The target is a SinR family protein from the Parcubacteria group.

Target sequence: MTHLISYSLHRPGQEYSRLYKAIESISGTYWHHTTSAWLVETPLSAKQVYDLISPYALDANDEIVVFRLQGDWYGKINESDGLNWLHKRKFL

Starting minibinder sequence: DSSRRKSIEALEILANMVQYLKERIEDFDDEEDIKEFIKSIIKAFMRVNGKDSKELEKLIEKLEDGSIEEILDELLKIIRRALREQA

Predicted complex (target, then binder):
Amino acid sequence: MTHLISYSLHRPGQEYSRLYKAIESISGTYWHHTTSAWLVETPLSAKQVYDLISPYALDANDEIVVFRLQGDWYGKINESDGLNWLHKRKFL
Amino acid sequence: DSSRRKSIEALEILANMVQYLKERIEDFDDEEDIKEFIKSIIKAFMRVNGKDSKELEKLIEKLEDGSIEEILDELLKIIRRALREQA
Repeated sequence: MTHLISYSLHRPGQEYSRLYKAIESISGTYWHHTTSAWLVETPLSAKQVYDLISPYALDANDEIVVFRLQGDWYGKINESDGLNWLHKRKFL
Repeated sequence: DSSRRKSIEALEILANMVQYLKERIEDFDDEEDIKEFIKSIIKAFMRVNGKDSKELEKLIEKLEDGSIEEILDELLKIIRRALREQA
């Protein structure tokens, strides 16, 4: 299963190293080619993904939402590895 | 130093993930999903800790037919021991 993690963080980005490590640790493979969005492959539910990463959203105004992705995607990614990673996914 | 601090952070996160699983094992519908996620934690631990061990190899073998609760307990001990060694 592939999940989109989308966030809005209200502190300097360097303060969120634990959030980033938590996202990276959910799966052996992840996608992070936009500023505020990650894709992770995991058998976890969206709630379980959220529960594992949300402790590291340090600011009361920080926002995190997690979607399980199914179906189609389209877009422009400047980095070829990021585009290739997306093409290898099955969004079932 | 910076590398050691990053390793400590990563190990703390992995310990928290194992603890989350221990507390919510009943929330998983499919036992194979929890096993797959446990494998992800072990792989992440190997990347951070950099050590092969018979202990981890035995743990991976136990995933096939062992108690999930026992496996999580053992994994948490391994991670916490690595934390103490880095501190």

All structures and outcomes described here were predicted by computer, with a focus on the interface, and none was measured.

The first design carried M17Q and Y20L, both in the binder's first helix. M17 had rested against the target's A22, S25 and L52, while Y20 had lain against target Q48, D51 and L52 and hydrogen-bonded to D51. Predicted binding was greatly reduced, and the starting sequence remained the working design. The variant could not be placed reliably on the target. Leucine cannot form tyrosine's hydrogen bond, which may have mattered, but the two mutations were not separated.

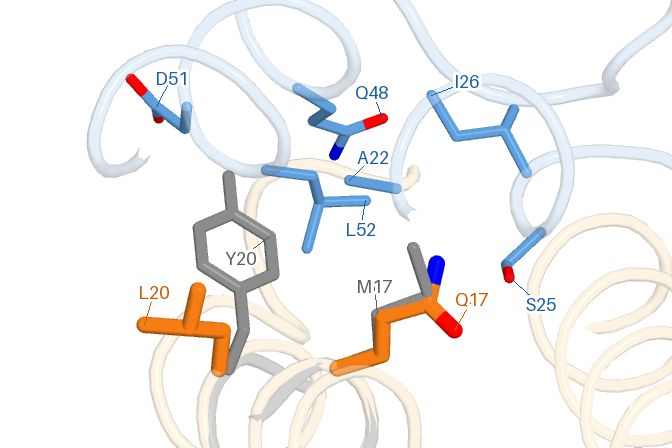
M17Q and Y20L are overlaid on the earlier pose near target A22, S25, D51 and L52, with old side chains gray, new ones orange and target residues blue. Each close-up shows one of several predicted models, with close polar atoms joined by dashes; the text goes by what most predictions agree on, which may be fewer bonds.

Next came N16F in the first helix and S40I in the second. N16 had hydrogen-bonded to target Y56, and S40 had only grazed target I26, S27 and G28. The pair improved predicted binding and entered the working design. F16 lay against the target's L52 and P55, I40 covered its S27, G28 and P43, and binder F37 also reached P43. Burying more nonpolar surface probably outweighed the lost hydrogen bond, though either mutation could have supplied the gain.

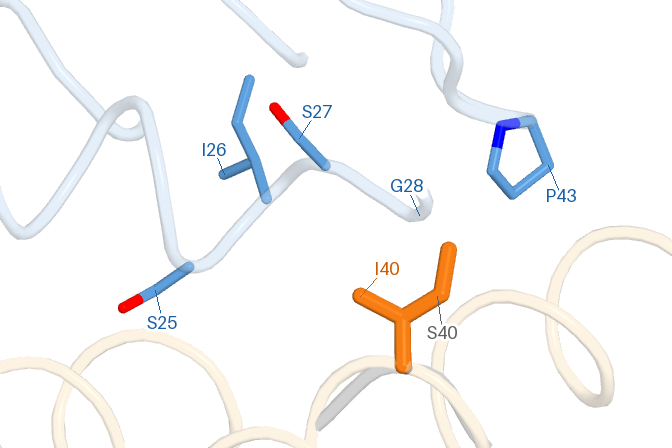
S40I is shown with target I26, S27, G28 and P43.

Y20F and I40F then replaced the tyrosine bonded to target D51 and the isoleucine lying over target S27, G28 and P43. Predicted binding was sharply reduced, so neither was kept. F40 touched the same residues as I40, although binder F37 lost hold of P43. F20 still met target D51 and L52, but lacked both the hydrogen bond and the contact with Q48, a plausible source of the drop.

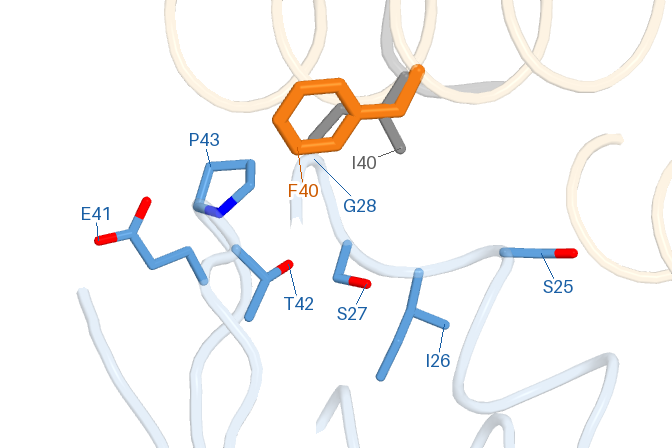
I40F is shown with target S27, G28, P43 and their neighbors.

The following design made Y20F alone, removing just the hydroxyl through which the binder's tyrosine bonded to target D51. This greatly reduced predicted binding and was discarded. No dependable pose emerged. Because the ring was still present, the result suggested that the hydroxyl, a good donor to an aspartate carboxylate, was central to this interface.

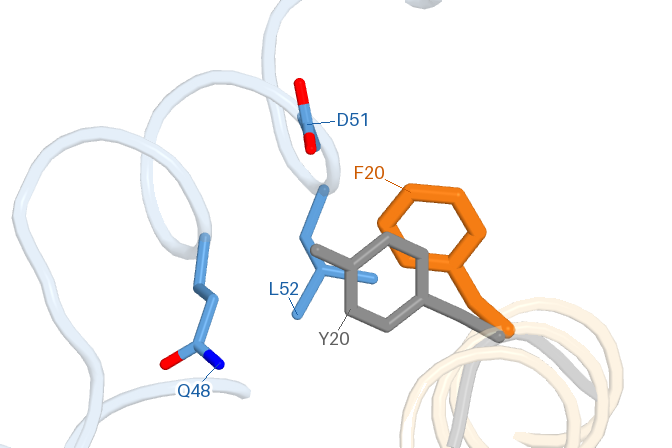
Y20F is overlaid on the earlier pose beside target Q48, D51 and L52.

I13V was paired with F28I. In the first helix, I13 had nestled among target R18, K21, A22 and Y56, while F28, in the loop after that helix, had leaned on target L44 and Q48. A large reduction in predicted binding followed, and the working design stood. The binder's position was too uncertain to assign contacts. Both replacements were smaller and may have left gaps at two separate patches.

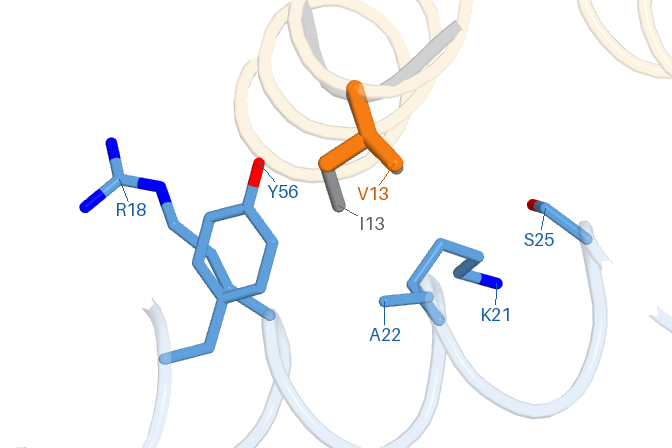
I13V is overlaid on the earlier pose among target R18, K21, A22 and Y56.

Another design combined K6N, early in the first helix, with D33A in the second. K6 had made no consistent contact, and D33 had touched target P43. Predicted binding improved, and both mutations were carried forward. N6 lay against target K21 and hydrogen-bonded to it, whereas A33 only brushed P43. Binder I40 gained target I26, and binder F37 lost P43. Replacing a positive charge near K21 with a hydrogen-bond acceptor was a likely benefit, though D33A may also have contributed.

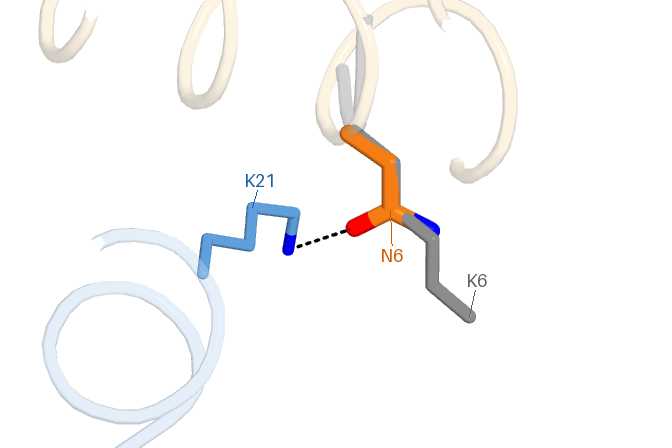
K6N is shown beside target K21.

A10Y and I13Y put two tyrosines into the first helix, where A10 had lightly touched target K21 and I13 had contacted target R18, K21, A22 and Y56. The pair was dropped because predicted binding was strongly reduced. Y10 leaned on K21, and Y13 met target A22, S25 and Y56 and bonded to the backbone of L52. However, binder N6 no longer lay against K21, and binder E9 lost target S17 and R18. The bulky rings seemingly gained contacts at their neighbors' expense.

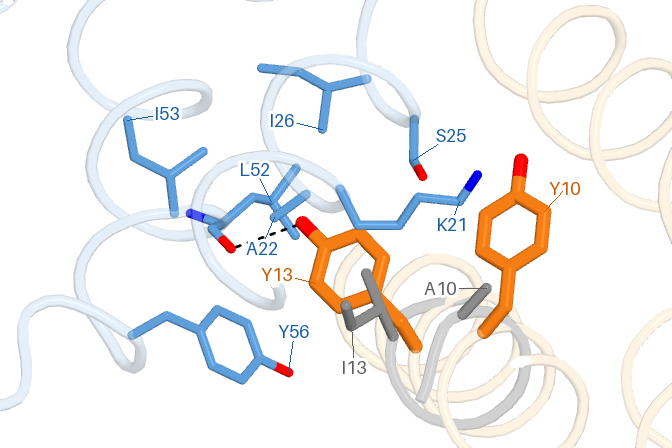
I13Y and A10Y are shown with target K21, A22, S25, L52 and Y56.

A44N altered a second-helix alanine that had scarcely reached target S25. Predicted binding was essentially unchanged, and the alanine stayed. N44 hydrogen-bonded to the backbone of S25, while binder I40 lost contact with target I26. The gain and loss may have cancelled.

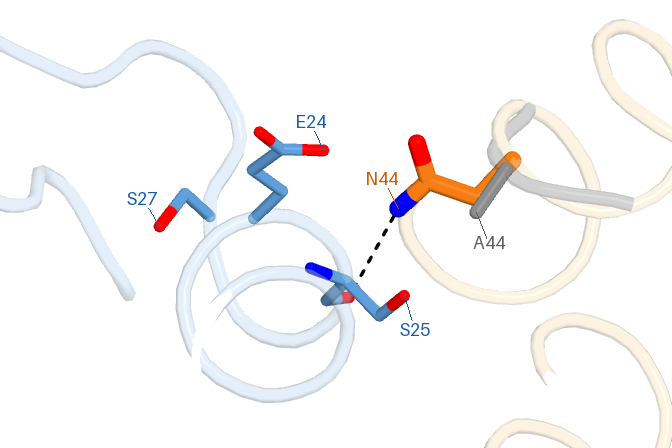
A44N is shown near target E24, S25 and S27.

I13L and I40F exchanged two binder isoleucines, the first touching target R18, K21, A22 and Y56, the second target I26, S27, G28 and P43. Together they reduced predicted binding severely and were set aside. F40 kept those partners, but L13 lost R18. Binder N6 also let go of target K21, and binder E9 lost its hydrogen bond to target S17. The losses clustered around position 13, hinting that isoleucine's shape mattered there, although a cost from F40 could not be excluded.

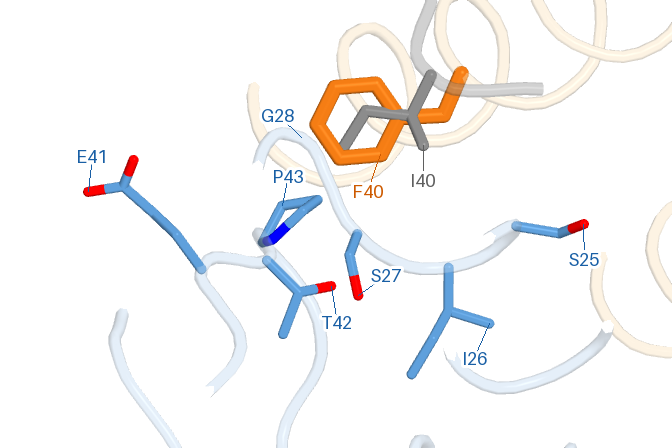
I40F is shown against target I26, S27, G28 and P43.

N6W and M17V came next. N6 had been bonded to target K21, and M17 in the working design had spanned target A22, S25, I26 and L52. Predicted binding was reduced, and neither mutation was retained. W6 touched K21 without a hydrogen bond, V17 reached only I26 and L52, and binder F37 traded target L52 for P43. Losing the bond to K21 or the contact with S25 could each have played a part.

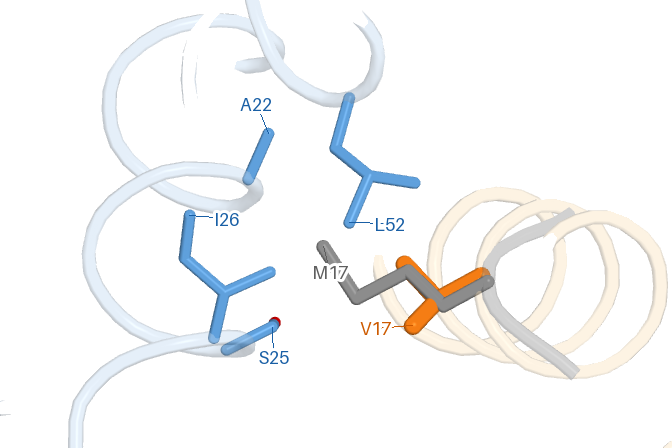
M17V is shown with target A22, S25, I26 and L52.

L14T changed a first-helix leucine that had only skimmed target S25. It reduced predicted binding, so leucine was kept. T14 made no lasting contact with the target. So small a change in contacts explained little, though threonine's weaker preference for helices might have been involved.

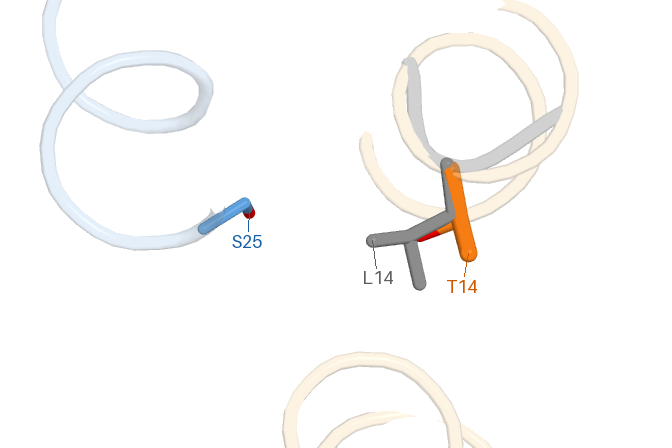
L14T is shown near target S25.

At the end of the first helix, D27L replaced an aspartate in marginal contact with target Q48. Here predicted binding was reduced, and the mutation was left behind. L27 touched Q48 just as faintly, so the contacts did not account for the result.

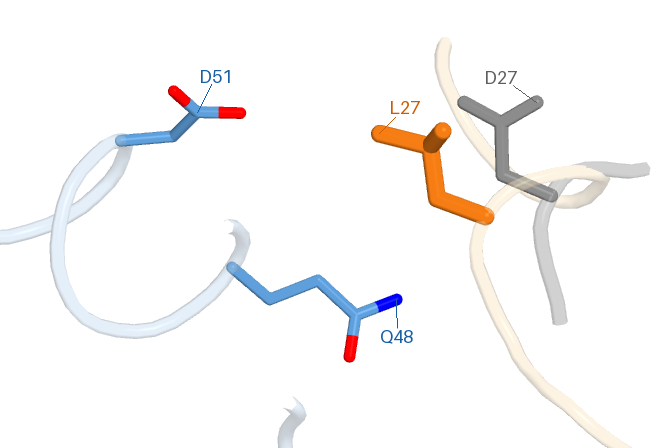
D27L is shown near target Q48 and D51.

R24H swapped out a first-helix arginine that formed a salt bridge with target D51 but also sat near the positive charge of target K47. With predicted binding about the same, the working design kept its arginine. H24 had no regular partner on the target. Giving up an attraction and a repulsion together may have made little net difference.

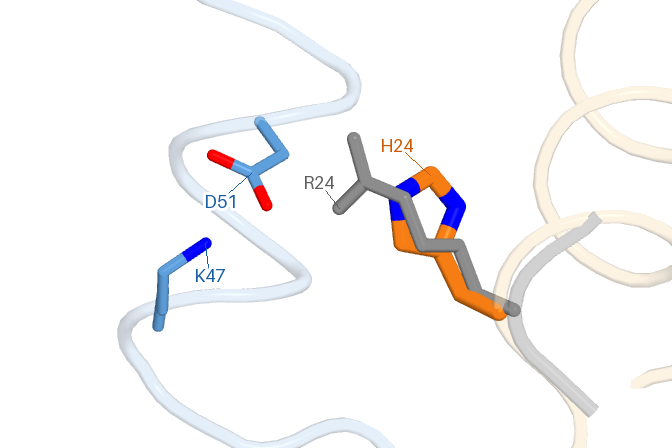
R24H is shown with target K47 and D51.

E12N and Y20G were then made in the first helix. E12 had formed a salt bridge with target R18, and Y20 had contacted target Q48, D51 and L52. Predicted binding was drastically reduced, and the design was not pursued. Its placement on the target was unreliable. Given the Y20F result, removing the whole tyrosine side chain was probably enough, leaving the value of E12 unresolved.

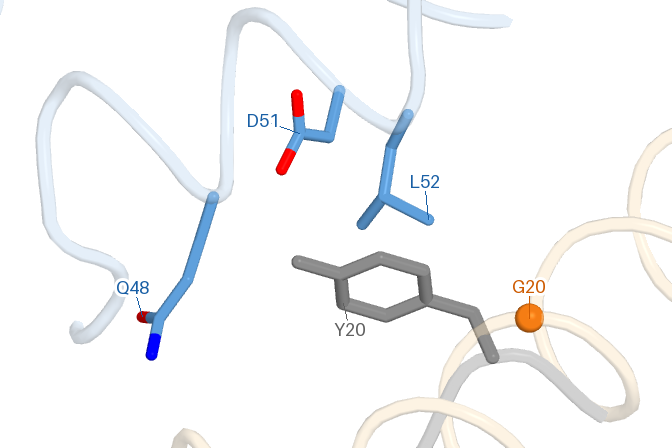
Y20G is shown with target Q48, D51 and L52.

Y20I put a branched aliphatic residue in place of the same tyrosine, the binder's hydrogen-bond partner for target D51. The reduction in predicted binding was large, and tyrosine remained. I20 touched only target L52, with which binder F16 now lost contact. A hydrophobic side chain alone apparently could not replace a ring that reached Q48 and presented a hydroxyl to D51.

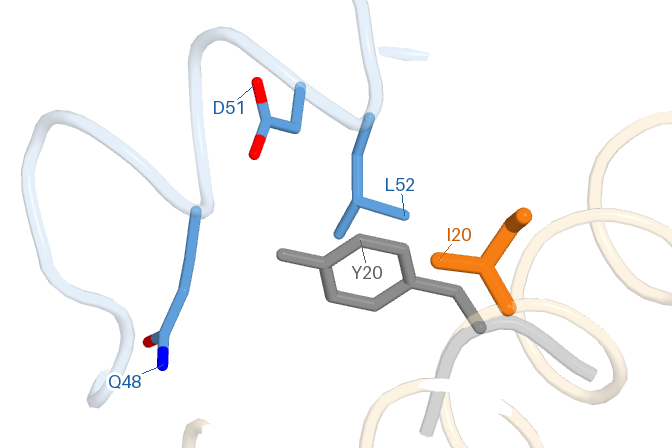
Y20I is shown beside target Q48, D51 and L52.

R24K was combined with E36R. R24 had paired with target D51 close to K47, and E36, in the second helix, had rested on target P43. These left predicted binding effectively unchanged and were not adopted. K24 made no persistent contact, R36 still rested on P43, and binder I40 lost target I26. Position 36 probably met the proline through its side-chain carbons, which would explain why a charge reversal was tolerated.

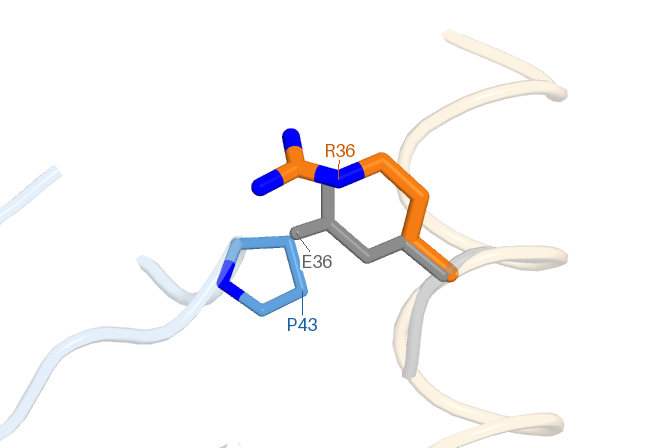
E36R is shown beside target P43.

M17N placed a short polar side chain where the binder's methionine had touched target A22, S25, I26 and L52. Predicted binding was improved, and N17 joined the working design. It gave up A22 and I26, kept L52 and formed a hydrogen bond with S25. A well-placed partner for the serine seemed to be worth more than broader nonpolar contact. Glutamine might have offered similar chemistry, but had been tried only alongside Y20L.

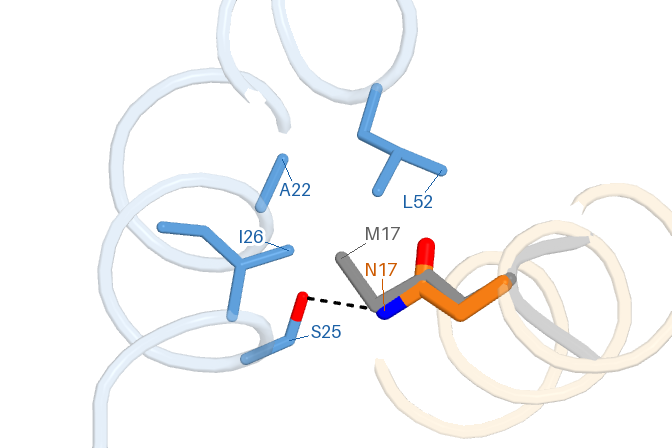
M17N is shown with target A22, S25, I26 and L52.

N17G and I40T shrank two binder side chains. N17 had bonded to target S25 and touched L52, and I40 had covered target I26, S27, G28 and P43. Predicted binding was greatly reduced, and both mutations were rejected. G17 hardly reached L52, and T40 retained only S27. The lost hydrogen bond, the thinner contact and glycine's tendency to loosen helices could all have contributed.

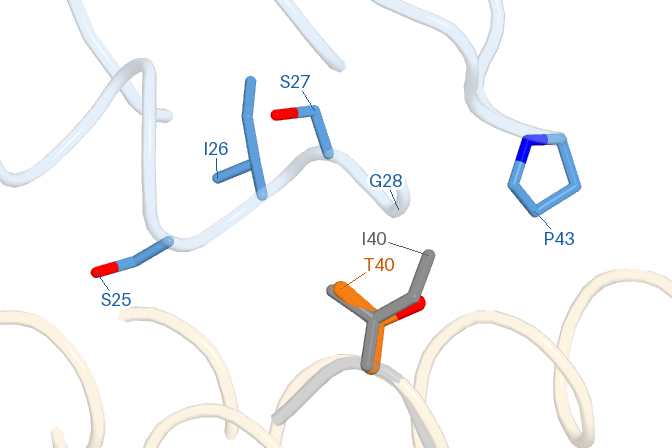
I40T is shown with target I26, S27, G28 and P43.

The best design overall carried K6N, N16F, M17N, D33A and S40I. Its predicted binding was greatly improved over the start, and its interface was modelled with confidence.

Final sequence: DSSRRNSIEALEILAFNVQYLKERIEDFDDEEAIKEFIKIIIKAFMRVNGKDSKELEKLIEKLEDGSIEEILDELLKIIRRALREQA

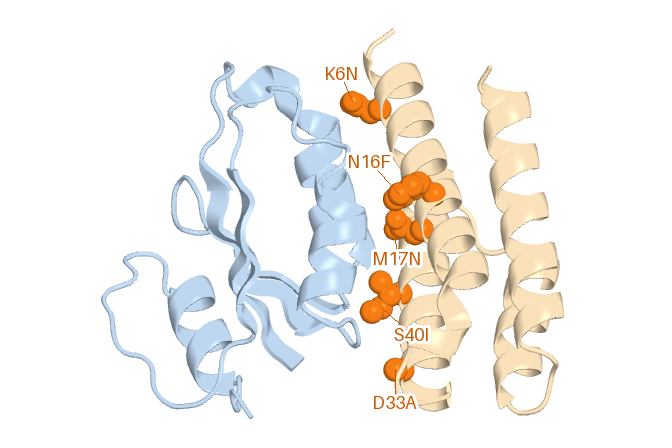
The final complex is shown with the target pale blue, the binder pale orange and the side chains that differ from the start as orange spheres.

Against this target, the predictions favored above all a tyrosine at binder position 20, lying along target Q48 and L52 and hydrogen-bonding to D51. They also favored asparagine at 17, bonded to target S25. Paired mutations gave less direct support for isoleucine at 13 among target R18, K21, A22 and Y56, phenylalanine at 16 on L52 and P55, isoleucine at 40 across I26 to G28 and P43, and asparagine at 6 beside K21. Binder E9 and E12 supplied negative charges for target K21 and R18, while binder F28 and F37 covered target L44, though none of these four was changed alone.

The predictions weighed against replacing Y20, even with phenylalanine, and against L14T and D27L despite their sparse contacts. Every pair that altered I13 or moved away from I40 also fared poorly. Binder positions 24, 36 and 44 tolerated the substitutions tried, and an added hydrogen bond brought no predicted gain when neighboring contacts were lost with it.